A nanobody against a heavy metal-associated domain

An arginine projects from a helix of the target, a heavy metal-associated domain-containing protein from Actinomycetes, placing a positive charge in a site rich in carboxylates. A glutamate lies one turn away, and acidic residues alternate with valines along the neighbouring strand. The binder is a nanobody, and each chain is numbered sequentially, without an antibody scheme. No experiment stands behind the structures or binding outcomes here; all are predictions.

Target: MGGSTMCGCHSDAGPVERSVTGLDFVVTGMSCGSCATKVTEAVRGVPGVTDVEVDVATGRLTVAGDVRDADVTAAVSGAGYATTRS

Starting binder: QVKLEESGGGLVQAGGSLRLSCAASERSDSIYAMAWFRQAPGAEREFVAVIKWSDGSTYYADSVKGRFTISRDNAKVTVYLQMNNLKREDTAVYFCAVILFRRSGTRYRMRDYWGQGTQVTVSS

Here is the predicted structure of the unmutated complex.
Amino acid sequence: MGGSTMCGCHSDAGPVERSVTGLDFVVTGMSCGSCATKVTEAVRGVPGVTDVEVDVATGRLTVAGDVRDADVTAAVSGAGYATTRS
Amino acid sequence: QVKLEESGGGLVQAGGSLRLSCAASERSDSIYAMAWFRQAPGAEREFVAVIKWSDGSTYYADSVKGRFTISRDNAKVTVYLQMNNLKREDTAVYFCAVILFRRSGTRYRMRDYWGQGTQVTVSS
């Protein structure tokens, strides 16, 4: 499963995007760029993730891909931050 | 638009060497890492090597350690894979990947992009 979501599936020549639509979380304790880097790195490592966006002003984390909430939560916890599902 | 331009594949005898190249069409400051993956017929795509753009640190799959070397030319935004002592098991399509990490104000985004692949065939 994981590998299939990463195939630059260039099957459509039009707009590819909706990239930031996916699972949404609020991450607590994330107030700076280095925090954002650690969270994005941890979440990027979850199999099936295709796109990660973090906004440190709001604490919002958006994850696109074929992933489960629990896997994302575990990755963020492993990086030292807490999350709540939105 | 991200463009990856892979080259260097081909046919080589076992024990031989090849060097793959992959140039990205992005600014160097947007690159988090560049990597090589490979996919043999009937198998899943597997990790080969990665180089982190910020400090040049590298990591390799166990199957290629000591034989393959990943390196970069930061100015050309190009990653290389030097493959030595090639074995029949190394036959695969090799894919270049770039991991972009971009900041816009308070938002940070990390996203992967993939090349079309280049064939490496190792003969007896």

The binder's CDR3 loop runs along that strand, its Thr106, Tyr108 and Met110 forming backbone hydrogen bonds with target Val56, Val54 and Val52, respectively. Binder arginines meet target Asp51 and Glu53, while binder Asp112 pairs with the helix arginine, Arg44. Each variant is compared with the working design, the best binder up to that point.

Due to Arg109Asp in CDR3, the predicted interaction is severely undermined. The arginine rests against target Val20 and forms a salt bridge with Asp51, whereas the variant has no reliable placement. Repulsion between the new carboxylate and the acidic strand is a likely cause.

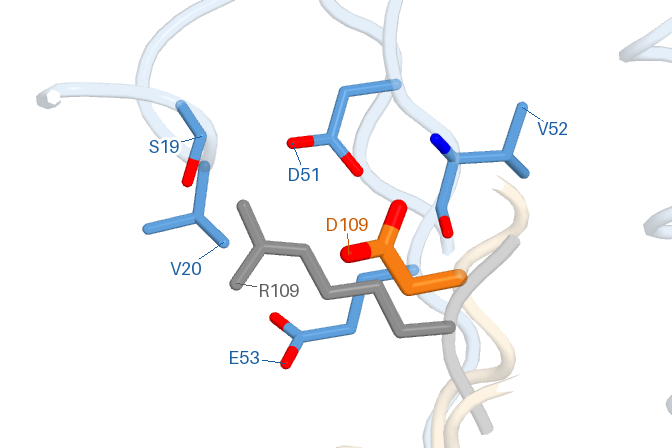
Arg109Asp laid onto the earlier pose near target Val20, Asp51 and Glu53, with the old side chain gray, the new one orange and target residues blue. Throughout, dashed lines are the polar contacts of just the one model drawn; some don't hold up in repeat predictions, and the text doesn't count them.

The Arg111His form of the binder is predicted to grip the target less tightly. This CDR3 arginine lies against target Asp51 and pairs with its charge. Histidine, shorter and mostly neutral, may fit here poorly, though no dependable structure emerges to show how.

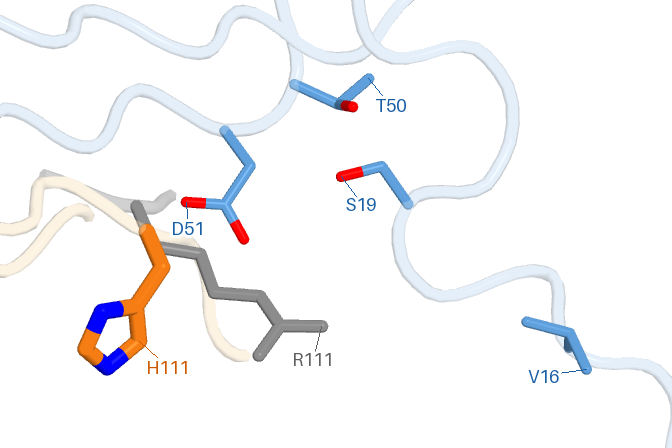
Arg111His with target Ser19, Thr50 and Asp51.

With Ile99Leu in CDR3, computed binding comes out about equal to that of the working design. Either isomer touches target Arg44, although the binder shifts and its CDR2 Lys52 loses a salt bridge to target Glu41. Isoleucine stays.

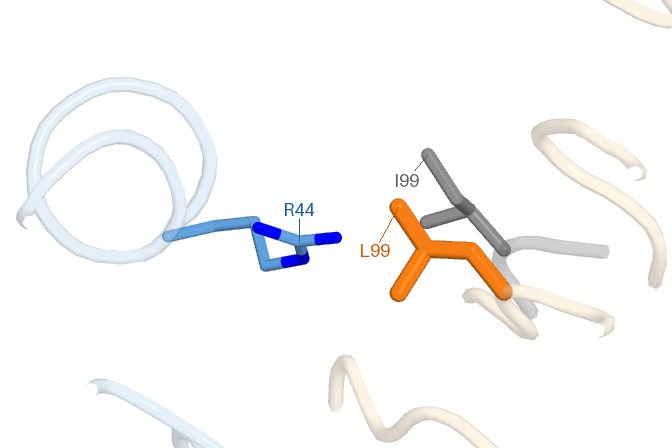
Ile99Leu beside target Arg44.

Phe101Tyr in CDR3 seems to enhance predicted affinity. The binder shifts, but the ring still lies on Thr37 and Thr40 of the target helix. The added hydroxyl hydrogen-bonds to both the side chain and backbone of Thr37, which plausibly explains the gain. This variant becomes the working design.

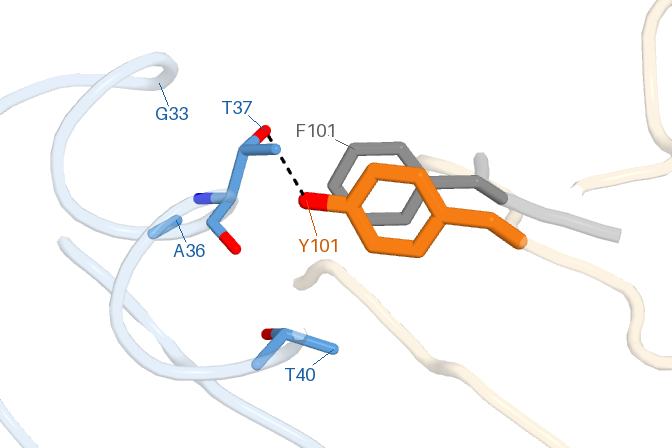
Phe101Tyr with target Ala36, Thr37 and Thr40.

The binder is altered by Thr106Ser. Its modelled grip on the target is thereby greatly loosened. Besides its backbone pairing, threonine hydrogen-bonds to target Asp55 and nestles against Val56 and Ala57. Serine retains a hydroxyl yet yields no convincing complex, suggesting that the missing methyl group supplies packing or steadies the extended backbone.

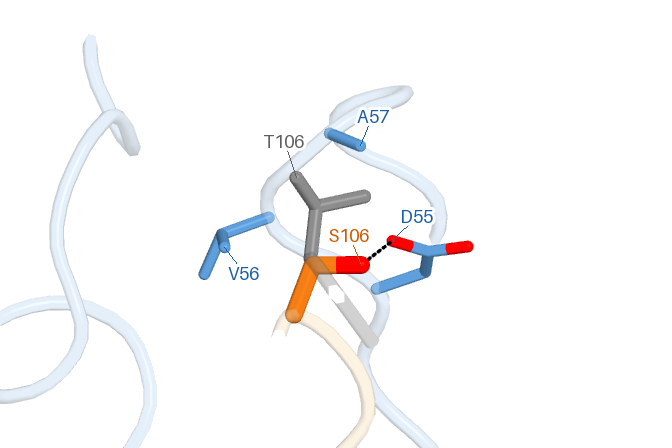
Thr106Ser with target Asp55, Val56 and Ala57.

Due to Tyr32Met in CDR1, the computed interaction is badly undermined. Tyrosine leans on target Glu41 and hydrogen-bonds to it. Methionine has neither the ring nor the donor, which may be why the variant's position becomes uncertain.

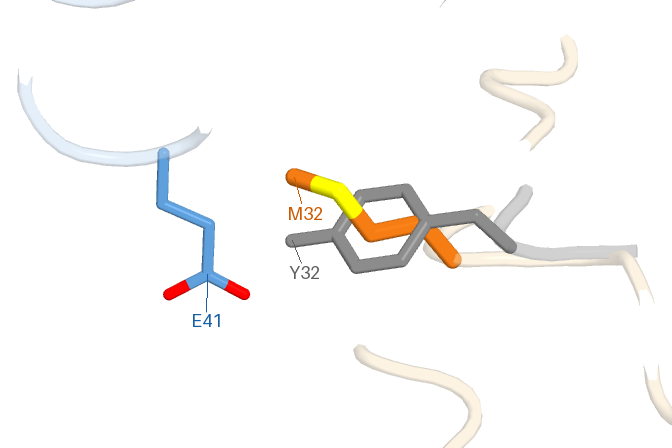
Tyr32Met beside target Glu41.

The Met110Ala form is expected to grip the target far less tightly. Methionine reaches Thr40 and Arg44 on the target helix while its backbone pairs with the strand. Alanine is presumably too short to link the two, and the variant cannot be placed with confidence.

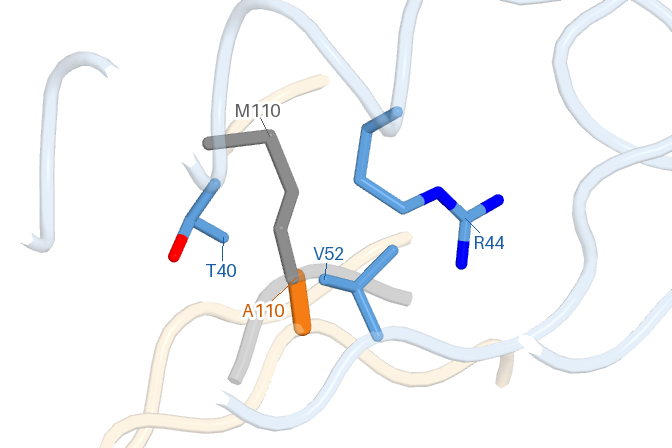
Met110Ala with target Thr40, Arg44 and Val52.

With Arg111His, now alongside binder Tyr101, predicted binding again comes out weaker than for the working design. Histidine touches target Asp51 without forming the salt bridge, and binder Arg109 loses its packing against target Glu53. Nothing appears to compensate, and the mutation is set aside.

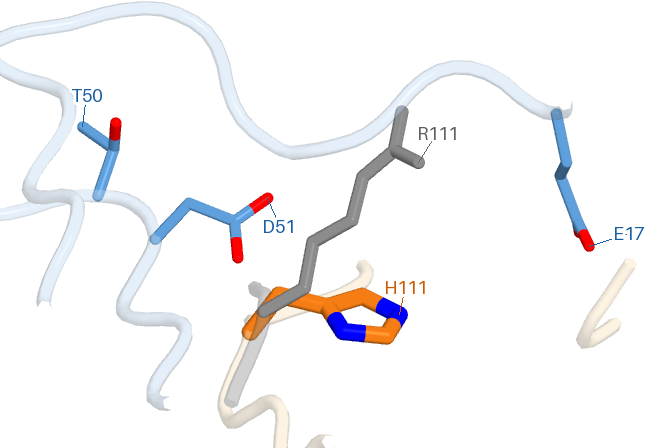
Arg111His with target Glu17, Thr50 and Asp51.

Asp112Thr in CDR3 seems to enhance computed affinity. Aspartate forms a salt bridge with target Arg44 and a backbone bond with Thr50. Threonine gives up the charge pair, bonding through its hydroxyl to the Thr50 backbone and through its own backbone to Asp51. Nearby, binder Arg109 switches its salt bridge from target Asp51 to Glu53 and touches Glu17, while binder Arg111 bonds to the backbone of target Arg18. A neutral hydroxyl may suit this acidic neighbourhood better than a carboxylate. The mutation is carried forward.

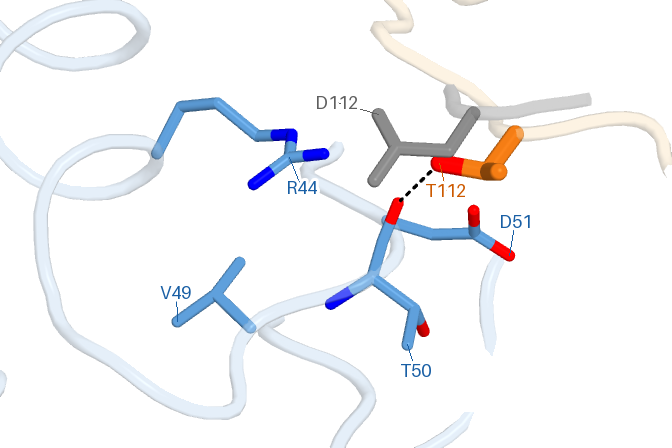
Asp112Thr with target Arg44, Thr50 and Asp51.

The binder is altered by Thr112Asn. Its predicted grip is thereby loosened sharply. No trustworthy arrangement replaces the one in which threonine bonds to target Thr50 and Asp51. Asparagine can also donate hydrogen bonds, but its longer reach may misplace the donor.

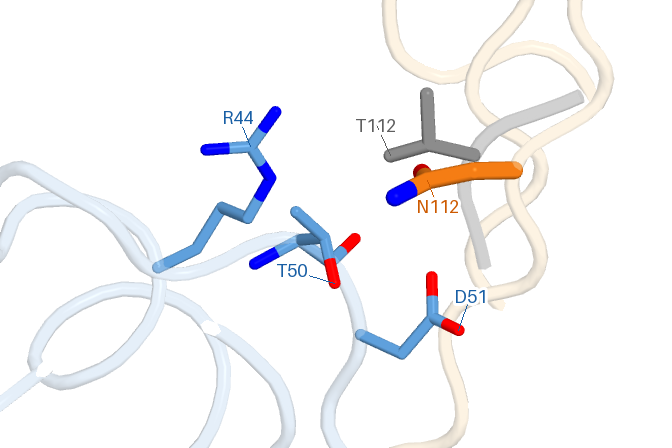
Thr112Asn laid onto the earlier pose, with target Arg44, Thr50 and Asp51.

Due to Thr106Tyr, the modelled interaction is heavily undermined. Tyrosine keeps the backbone bond to target Val56 and contact with Ala57, but loses the Asp55 hydrogen bond and the packing against Val56. The binder shifts, and its Tyr101, Arg109 and Arg111 also shed contacts. Together with the serine result, this suggests a close fit for a small, branched alcohol.

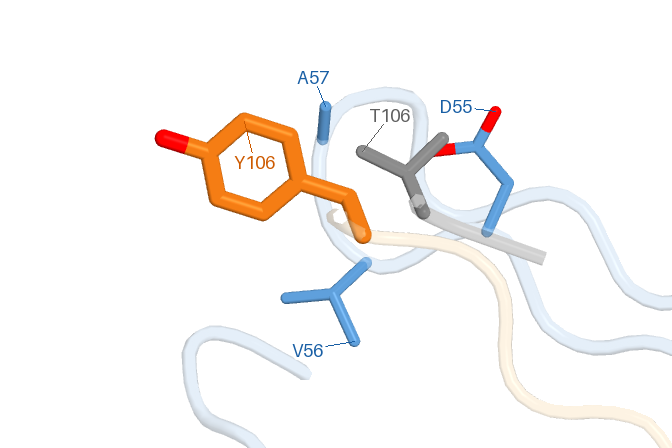
Thr106Tyr with target Asp55, Val56 and Ala57.

The Arg111Leu form is predicted to grip the target more tightly. In the working design this arginine no longer forms a salt bridge; it bonds to the backbones of target Arg18 and Ser19 and touches Arg18, Val20 and Asp51. Leucine keeps only the packing against Arg18 and Asp51. As the binder resettles, its Tyr32 and Ile99 meet target Arg44, and its Tyr101 leaves target Thr37 and Thr40 to hydrogen-bond with Glu41. The gain may come from this new seating, or from removing a positive charge beside target Arg18 while preserving nonpolar contact. Leucine joins the working design.

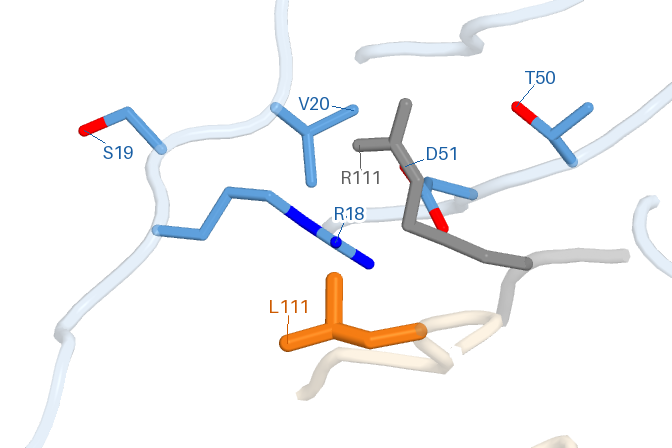
Arg111Leu with target Arg18, Ser19, Val20 and Asp51.

With Met110Tyr, computed binding comes out far weaker than for the working design. Methionine lies against target Glu41 and Arg44, whereas tyrosine meets Thr40 and Arg44, with the backbone pairing preserved. Binder Arg102 gains contact with target Glu17, but binder Tyr101 loses its bond to Glu41. These changes do not fully explain so large a drop; a rigid ring may fit poorly where a flexible chain adapts.

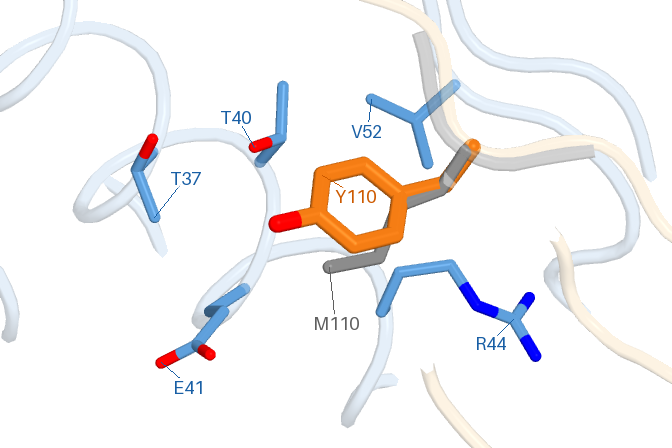
Met110Tyr with target Thr40, Glu41, Arg44 and Val52.

Thr112Asn, now next to binder Leu111, seems to diminish predicted affinity. The residue's backbone still bonds to target Arg18 and Asp51, but asparagine merely touches Thr50, where threonine bonds to the main chain. This supports a specific role for the hydroxyl, and threonine remains.

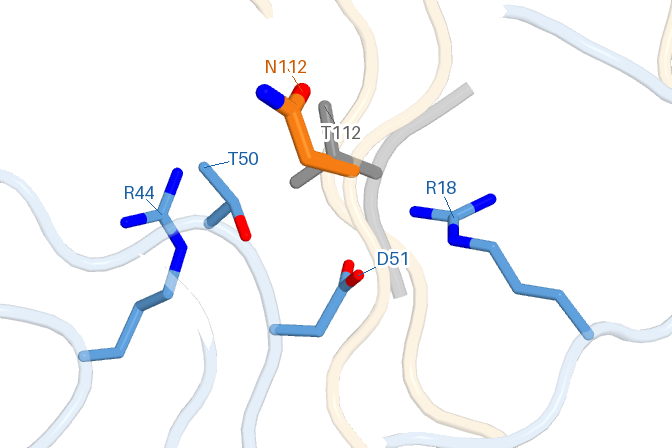
Thr112Asn with target Arg18, Thr50 and Asp51.

The binder is altered by Tyr101Asp. Its computed grip is thereby much loosened. The hydrogen bond to target Glu41 disappears, and aspartate finds no lasting partner. Binder Tyr32 and Met110 also lose contact with Glu41, as might follow from repulsion between carboxylates.

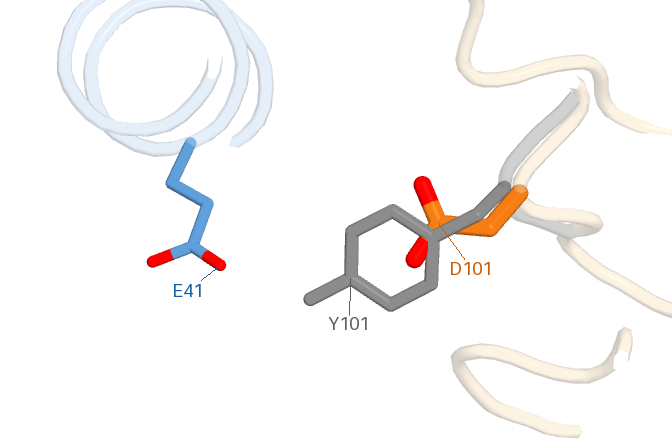
Tyr101Asp beside target Glu41.

Due to Arg109Glu, the predicted interaction is strongly undermined. Arginine here bonds to the backbone of target Arg18 and lies along Val20 and Glu53, while the variant has no well-defined binding mode. Glutamate fares poorly just as the shorter aspartate does, which points to charge as the shared problem.

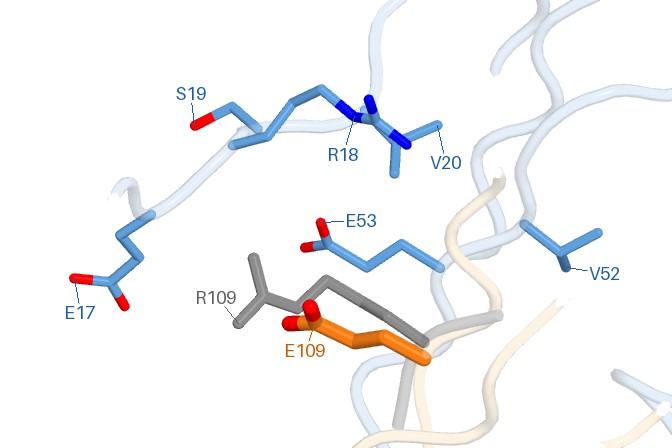
Arg109Glu laid onto the earlier pose, with target Arg18, Val20 and Glu53.

The best design overall combines Phe101Tyr, Arg111Leu and Asp112Thr. It is predicted to bind far better than the starting nanobody, through a confidently modelled interface.

Final binder: QVKLEESGGGLVQAGGSLRLSCAASERSDSIYAMAWFRQAPGAEREFVAVIKWSDGSTYYADSVKGRFTISRDNAKVTVYLQMNNLKREDTAVYFCAVILYRRSGTRYRMLTYWGQGTQVTVSS

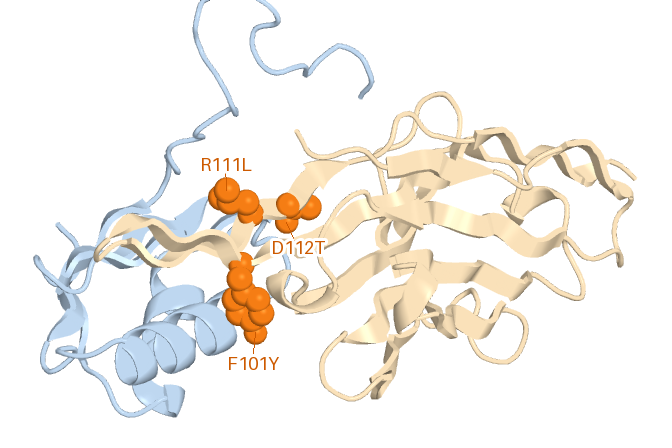
The whole final complex, with the target pale blue, the binder pale orange and the side chains changed by Phe101Tyr, Arg111Leu and Asp112Thr as orange spheres.

For this target, the predictions favor a CDR3 that pairs its backbone with the acidic strand, with threonine at binder position 106, arginine at 109 and flexible methionine at 110. Binder Arg107 pairs with target Glu53, and binder Tyr108 covers target Gly33, Ala36 and Val56, though neither is tested by mutation. Against the target helix, around Glu41 and Arg44, the favored binder residues are tyrosines at 32 and 101 and an aliphatic side chain at 99. Near target Thr50 and Asp51, threonine is preferred at binder position 112 and, with it in place, leucine at 111, so the starting salt bridges at these positions appear dispensable. The predictions disfavor binders with carboxylates at 101 or 109, methionine at 32, histidine at 111, asparagine at 112, or either a smaller side chain or a bulky ring at 106 or 110.